# Exploring a minibinder's interface with a Spirosoma response regulator

The target is a response regulator from Spirosoma, possibly just one domain of it: MSLNPTSGPRFPILLVEDDLAIIDIIQRATRACFPEADIIAISTFEEAVVYLYNLEGKGPRLLLLDVFLAGGQTGLDFLQLLKAHPLGKLLPAIVLSQSARHVKDAYQLGAAAYFTKPFSFPDWKQFMLDLRLFWYETATLPQTYFERQQELLHG

The starting design is a 69-residue minibinder: SIEELLEKLKEIIKNIENYTLEDILEKAKEVKKYKDKPEFTIGVWAIGYLLSHFEDQEEIVEILLIFHQ

A model of the two together, with the target as the first chain:
């Protein structure tokens, strides 16, 4: 018995978010409304930096980024570092926040969009459906290929 | 209609080299008119995607800020 595993290409989404309940909601909404997506959830600035500099091969196609992270550094600090990266700067970044106070800063750092976090599970499902309709089905995103250019970090 | 606008944005995406930041600003103003419609989010993402192909960061930021006025 052979299985046919393909129903459509995978769409890796990097999620930088420290609220485990929000991560769980996004993962559930993704399974329901954007099944081609693979959520790569990272909850700290330090883990996000390690992820970026240790990527090999195809990277994520989209970044969902919370402005506030636990600890001393923020999601915007990560965005700044990402946009200085020669391949990371090609990754579209959607910033999610509970307020509009950092909108201009986020755009100045290269965010593609800035939205208020949805309040309910149905709204998260609609958000993921809209992500699929635009970013998966409509936009032509460059394939980024990460190499071990950062071997200096490892010696 | 919003559907016509979204189809136009898709055409612009395919032919971005033929459009200017002023053209994109015009479309962003059209998208803003649909702020209370479900399709507004997709319009905002389309504008952000188009703007990623340009380099004048001050103008890009000003265009994106219209969605928050």
């Amino acid at each position: 018995m052979s299985l046919n595993p393909t129903s459509g290409p995978r769409f890796p989404i990097l999620l930088v978010e420290d609220d485990l309940a929000i991560i769980d909601i996004i993962q559930r909404a993704t399974r329901a409304c954007f099944p081609e997506a693979d959520i790569i959830a990272i909850s700290t600035f330090e883990e996000a930096v390690v992820y970026l500099y240790n990527l090999e091969g195809k990277g994520p196609r989209l970044l969902l980024l919370d402005v506030f992270l636990a600890g001393g550094q923020t999601g915007l600090d990560f965005l700044q570092l990402l946009k200085a990266h020669p391949l990371g700067k090609l990754l579209p970044a959607i910033v999610l926040s509970q307020s509009a106070r950092h909108v201009k800063d986020a755009y100045q750092l290269g965010a593609a969009a800035y939205f208020t976090k949805p309040f309910s599970f149905p709204d998260w499902k609609q958000f993921m459906l809209d992500l699929r309709l635009f970013w998966y089905e409509t936009a032509t995103l460059p394939q980024t290929y990460f190499e071990r250019q950062q071997e200096l970090l490892h010696g | 209609s919003i559907e016509e606008l979204l189809e136009k944005l898709k055409e612009i995406i395919k032919n971005i080299e033929n459009y200017t930041l002023e053209d994109i600003l015009e479309k962003a103003k059209e998208v803003k008119k649909y702020k209370d419609k479900p399709e507004f989010t997709i319009g905002v993402w389309a504008i952000g995607y188009l703007l990623s192909h340009f380099e004048d960061q001050e103008e890009i930021v000003e265009i994106l800020l219209i969605f928050h006025q």

The site is largely hydrophobic. The binder's helix 3 lies against target residues including Phe115, Asp130, Leu133, Phe134 and Trp135, and reaches the loop around Thr140. Helix 1 touches the target's Phe134 and Thr138, while helix 4 covers the region around its Tyr107.

All structures and binding effects here are computed and would need confirming by experiment. Each variant is built on and compared with the current lead, initially the starting design.

## W45R

What happens when the binder's Trp45, in helix 3, becomes arginine?

Result: Computed binding goes down. Trp45 nestles among the target's Ile94, Phe115, Phe127, Asp130, Leu131, Phe134 and Trp135, whereas the variant cannot be placed reliably. Arginine could in principle pair with Asp130, but this mostly oily pocket probably makes a poor home for a charge.

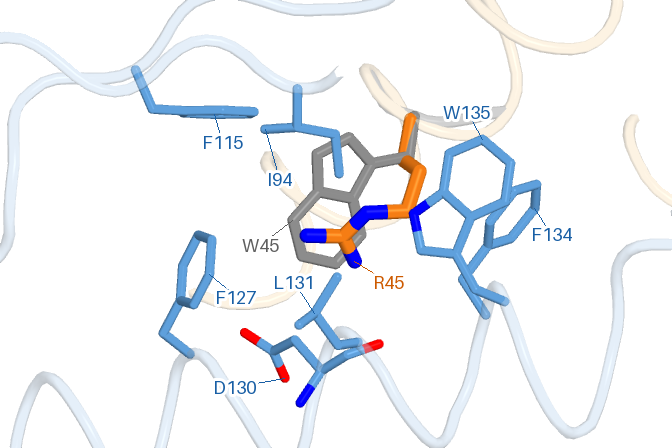
W45R overlaid on the earlier design's pose near target Phe115, Asp130, Phe134 and Trp135, with the old side chain gray, the new one orange and target residues blue. The close-ups each come from a single predicted structure, whose polar contacts are dashed; some don't hold up in repeat predictions, and the text doesn't count them.

## L64Y

How does tyrosine fare in place of Leu64 in the binder's helix 4?

Result: Predicted binding is much weaker. Leu64 rests against the target's Tyr107, and with tyrosine there the binding arrangement becomes uncertain. The longer, rigid ring may not fit the space that leucine fills.

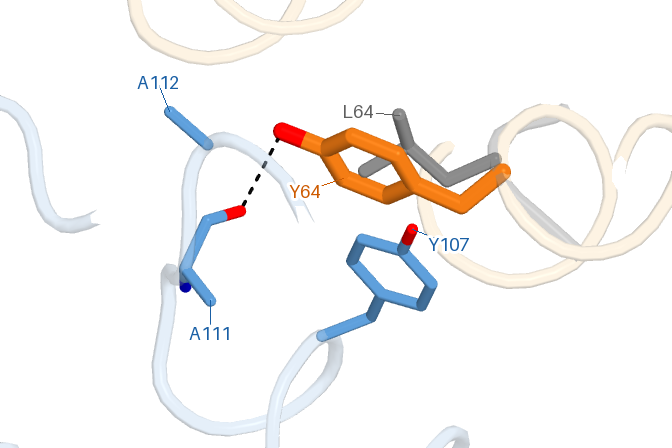
L64Y beside target Tyr107, Ala111 and Ala112.

## W45K

What does lysine do at binder position 45?

Result: This variant is a far poorer predicted binder. No dependable model of the complex emerges to replace tryptophan's contacts with target Phe115, Phe127 and their neighbors. As with arginine, the likely problem is trading a broad aromatic surface for a flexible chain whose charge is costly to bury.

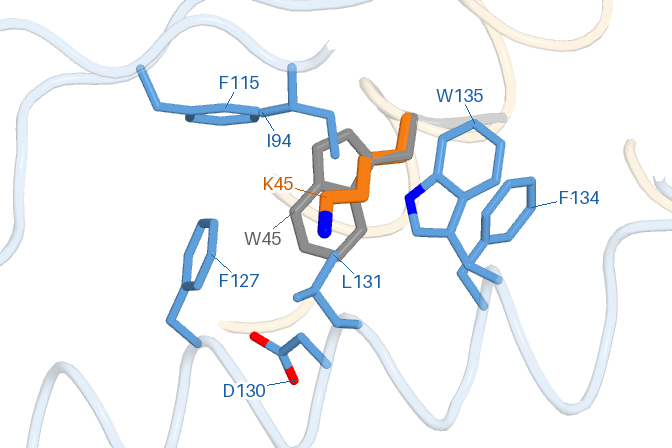
W45K overlaid on the earlier design's pose, among target Ile94, Phe115, Phe127, Asp130 and Phe134.

## A46I

What if the binder's Ala46, in helix 3, becomes isoleucine?

Result: The mutation is predicted to diminish binding. Ala46 touches the target's Phe134, but the variant's placement is too doubtful to read contacts from. Isoleucine branches right beside the backbone, which may be awkward at this point in the helix.

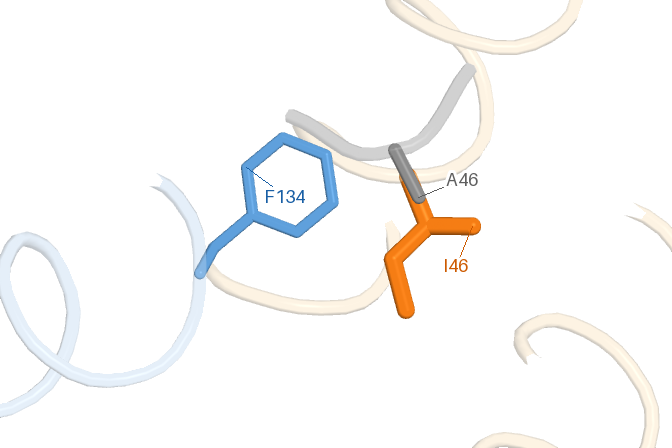
A46I next to target Phe134.

## A46F

How does phenylalanine perform at that same binder position?

Result: Computed binding goes up sharply. Like alanine, Phe46 contacts the target's Phe134, and the binder's Ile13 now also reaches target Thr138. A flat ring plausibly covers more of Phe134 than a methyl group can, without isoleucine's crowding near the backbone. The A46F variant becomes the current lead.

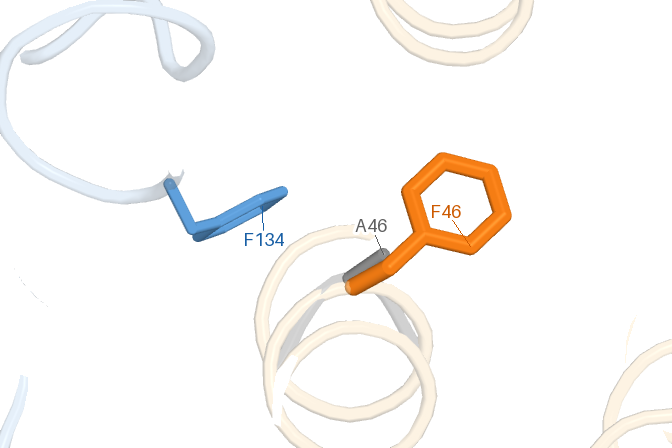
A46F next to target Phe134.

## H68R

What follows from swapping His68, in the binder's helix 4, for arginine?

Result: By the model, the variant is much less likely to bind. His68 sits against the target's Val103, Tyr107 and Tyr114 and hydrogen-bonds to Tyr107. The arginine version has no trustworthy docked structure. Although arginine can donate hydrogen bonds, it may be too long to reproduce the compact ring's fit.

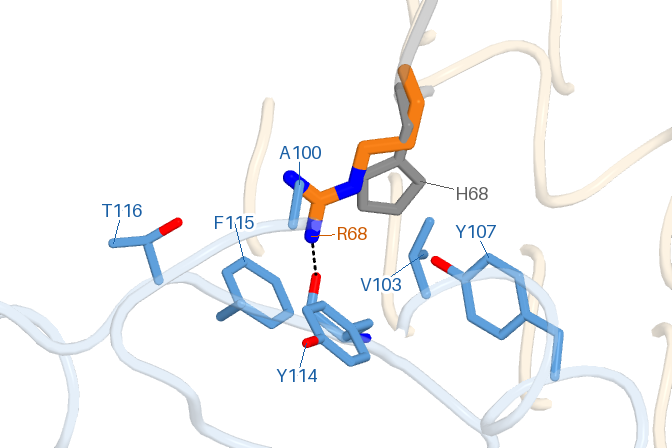
H68R near target Val103, Tyr107 and Tyr114.

## F46Y

What is the effect of adding a hydroxyl to the binder's Phe46?

Result: Predicted binding is far weaker. Phe46 lies against target Phe134, while tyrosine leaves the binder's position unresolved. Since only the hydroxyl differs, the ring's tip may sit where there is no room or no partner for a polar group.

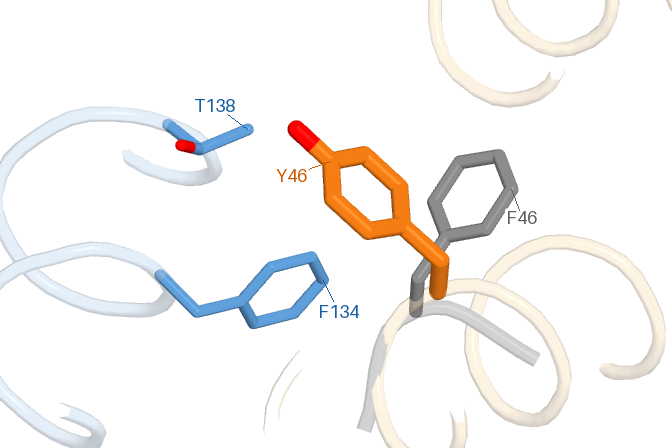
F46Y near target Phe134 and Thr138.

## I13H

How does histidine compare with Ile13 in the binder's helix 1?

Result: Computed binding drops steeply. Ile13 contacts the target's Phe134 and Thr138, but His13 only grazes its Gln143. Other contacts vanish too: binder Leu9 with target Phe134, binder Val44 with target Phe115, and binder Tyr49 with target Trp135. The more polar ring seems to unsettle hydrophobic packing well beyond its own position.

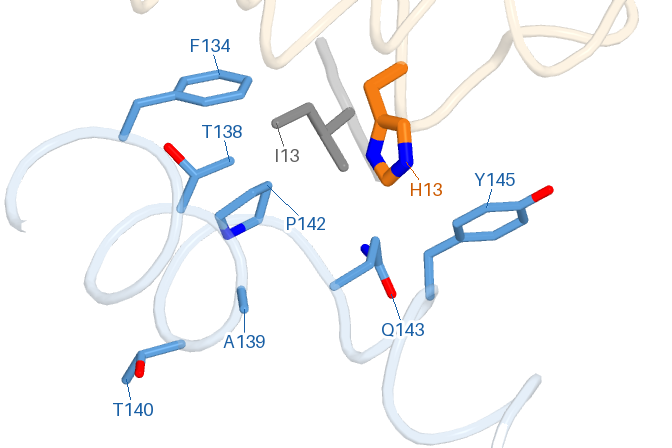
I13H near target Phe134, Thr138 and Gln143.

## I42T

What happens if Ile42, in the binder's helix 3, becomes threonine?

Result: The mutation is predicted to diminish binding greatly. Ile42 spans the target's Asp130, Leu133 and Phe134, and the threonine variant finds no convincing placement. Threonine keeps the branch near the backbone but is shorter and more polar, so it probably covers this patch poorly.

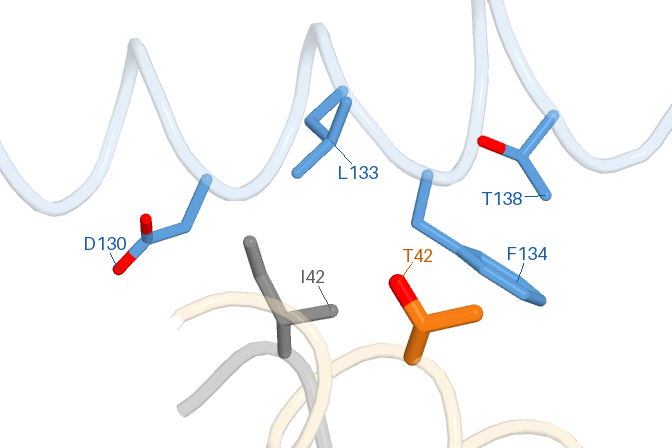
I42T beside target Asp130, Leu133 and Phe134.

## Y49F

What does removing the hydroxyl from Tyr49, in the binder's helix 3, do?

Result: The variant is a much poorer predicted binder. Tyr49 contacts target Phe134, Trp135, Ala139, Thr140 and Leu141, and hydrogen-bonds to the Thr140 backbone. Phe49 lacks that bond and touches only target Phe134 and Pro142.

The binder's Leu65 picks up target Val103, but its Leu6, Leu9 and Ile13 lose target Leu133, Phe134 and Thr138, respectively. The hydroxyl may help anchor this whole side of the interface.

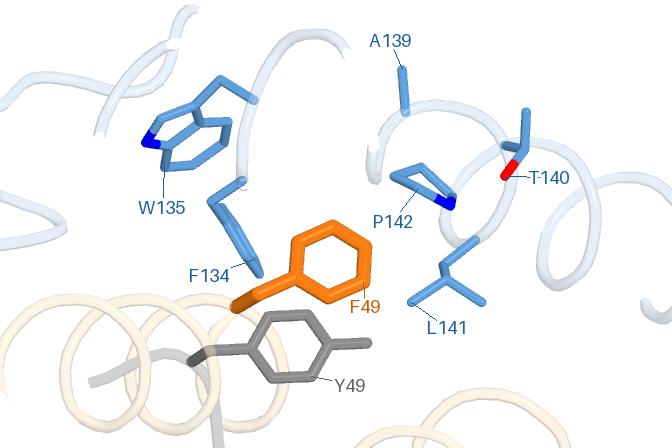
Y49F near target Phe134, Trp135, Thr140 and Pro142.

## I42L

How does leucine, an isomer of isoleucine, behave at binder position 42?

Result: Predicted binding is weaker. Leu42 keeps the contact with target Asp130 but loses Leu133 and Phe134. The two side chains are similarly oily, so shape is the likely issue: moving the branch appears to draw the side chain away from its hydrophobic partners.

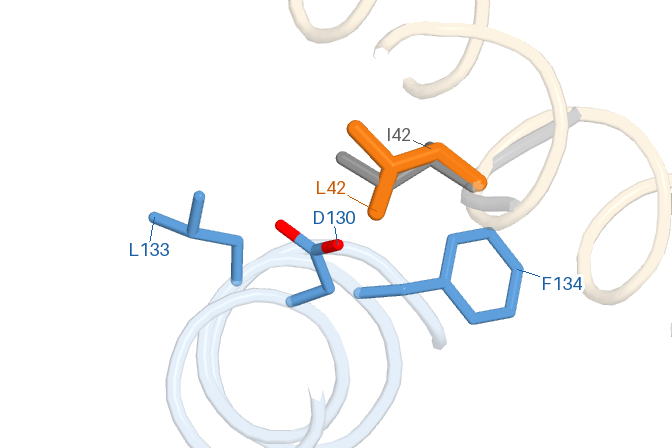
I42L beside target Asp130, Leu133 and Phe134.

## I42Q

And what about glutamine in place of the binder's Ile42?

Result: Computed binding goes down substantially. The model cannot settle on a complex, so the new contacts are unknown. A flexible chain ending in a polar amide is probably a poor substitute for isoleucine against target Leu133 and Phe134.

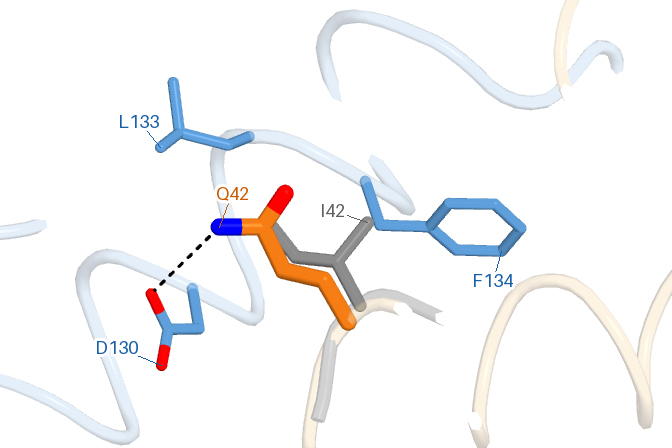
I42Q beside target Asp130, Leu133 and Phe134.

## I42K

What does a positively charged lysine do at binder position 42?

Result: This variant is far less likely to bind, by the model. Ile42 touches the target's Asp130, so a salt bridge is conceivable, but there is no reliable structure to support one. Any attraction apparently fails to make up for isoleucine's fit against target Leu133 and Phe134.

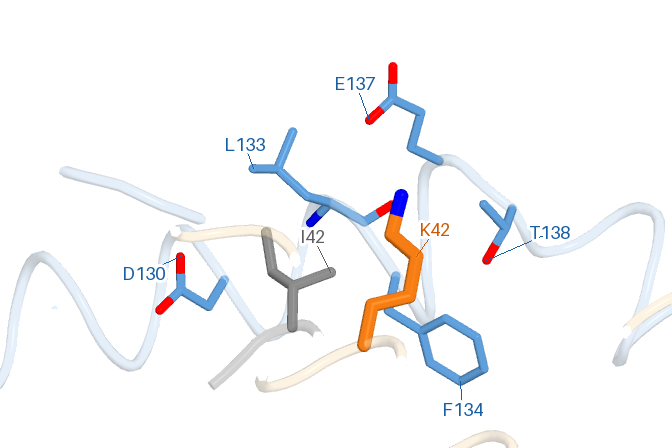
I42K near target Asp130, Leu133, Phe134 and Glu137.

## Q57R

What changes when Gln57, in the binder's helix 4, becomes arginine?

Result: The mutation is predicted to boost binding strongly. Gln57 hydrogen-bonds to the backbone of target Tyr107. Arg57 preserves that bond and also lies against target Gln108. Its longer side chain may add contact surface while offering a charged donor well suited to a backbone carbonyl. The current lead is now A46F+Q57R.

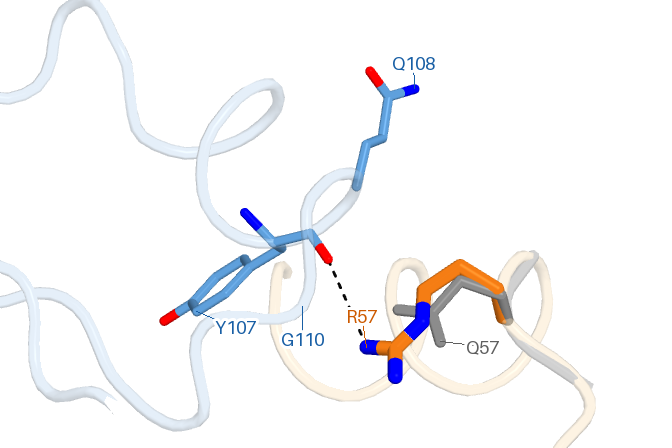
Q57R near target Tyr107, Gln108 and Gly110.

## W45F

How does phenylalanine fare in place of the binder's Trp45?

Result: Predicted binding is stronger. Phe45 retains all of tryptophan's target partners, from Ile94 and Phe115 to Phe134 and Trp135. The binder's Thr41 also gains contacts with target Phe127 and Asp130. Unlike arginine or lysine, phenylalanine keeps the pocket filled with an uncharged ring, and its smaller size may let helix 3 settle closer. The mutation is kept, making W45F+A46F+Q57R the current lead.

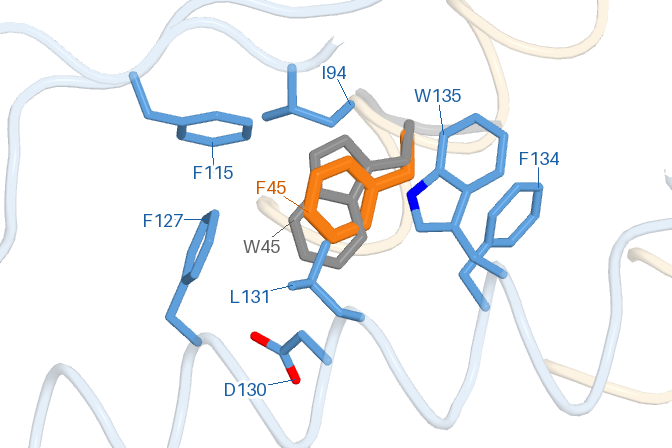
W45F among target Ile94, Phe115, Phe127, Leu131, Phe134 and Trp135.

## I42H

What happens with histidine at binder position 42?

Result: Computed binding goes down. His42 still touches target Leu133 and Phe134 but loses Asp130. The binder's Phe46 gains target Thr138, while its Leu6, Leu9 and Ile13 lose target Leu133, Phe134 and Thr138, respectively. The ring seems to cover part of isoleucine's patch at the expense of helix 1's packing.

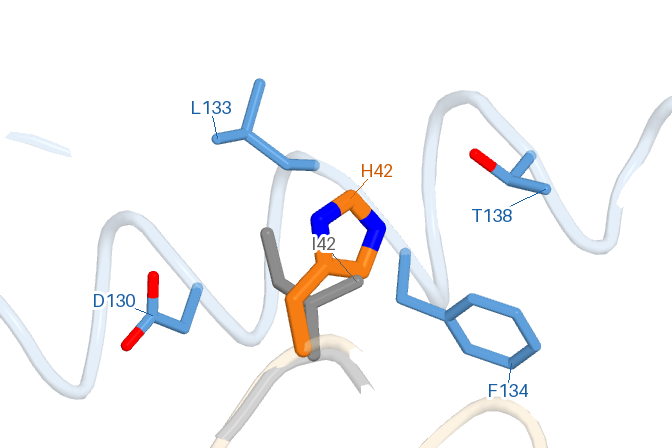
I42H near target Asp130, Leu133, Phe134 and Thr138.

## Y49R

How does arginine compare with the binder's Tyr49?

Result: The variant is a poorer predicted binder. Arg49 touches target Phe134 and Leu141, giving up tyrosine's contacts with Trp135, Ala139 and Thr140, including the backbone hydrogen bond. Binder Leu65 gains target Val103, but binder Leu6, Leu9 and Lys10 lose target Leu133, Phe134 and Thr138, respectively. As with phenylalanine, losing the bond to Thr140 accompanies a retreat of helix 1, suggesting that tyrosine's ring and hydroxyl work together.

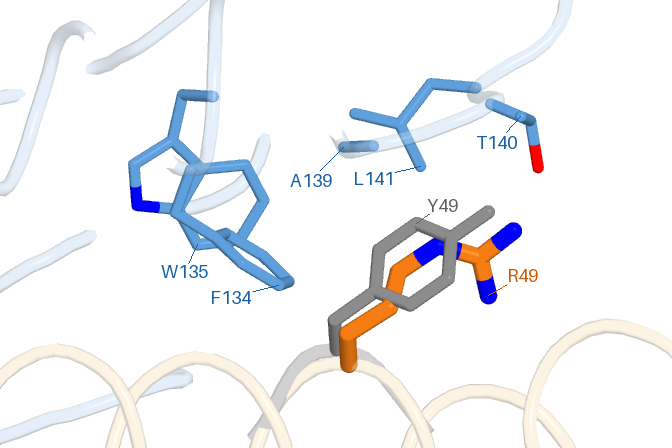
Y49R near target Phe134, Trp135, Thr140 and Leu141.

## W45F+A46F+Q57R

The best design overall carries these three mutations. It is a far better predicted binder than the starting design, and its interface is modelled with confidence.

Its sequence is: SIEELLEKLKEIIKNIENYTLEDILEKAKEVKKYKDKPEFTIGVFFIGYLLSHFEDREEIVEILLIFHQ

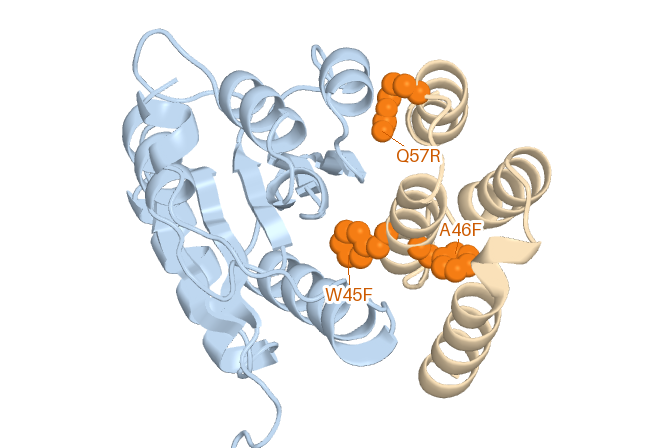
The final complex, with the target pale blue, the binder pale orange and the side chains that differ from the start as orange spheres.

## What this target wants from a binder

The predictions favor a closely fitted hydrophobic center on helix 3. Phenylalanine at binder position 45 suits the pocket lined by target Phe115, Phe127 and Trp135, with tryptophan the runner-up. Target Phe134 is a shared partner for phenylalanine at binder position 46 and isoleucine at positions 13 and 42. None of the replacements tried at 42 matches isoleucine's predicted binding.

Around that center, the model prefers well-placed hydrogen bonds: binder Tyr49 to the backbone of target Thr140, binder Arg57 to the backbone of target Tyr107, and binder His68 to Tyr107 as well. Leucine at binder position 64 adds packing against that same tyrosine.

The predictions argue against positive charge at binder positions 42 and 45, polar replacements at 13 and 42, isoleucine or tyrosine at 46, tyrosine at 64, and arginine at 49 or 68. Even conservative swaps call for care: adding a hydroxyl at position 46 and removing one at position 49 both sharply weaken computed binding.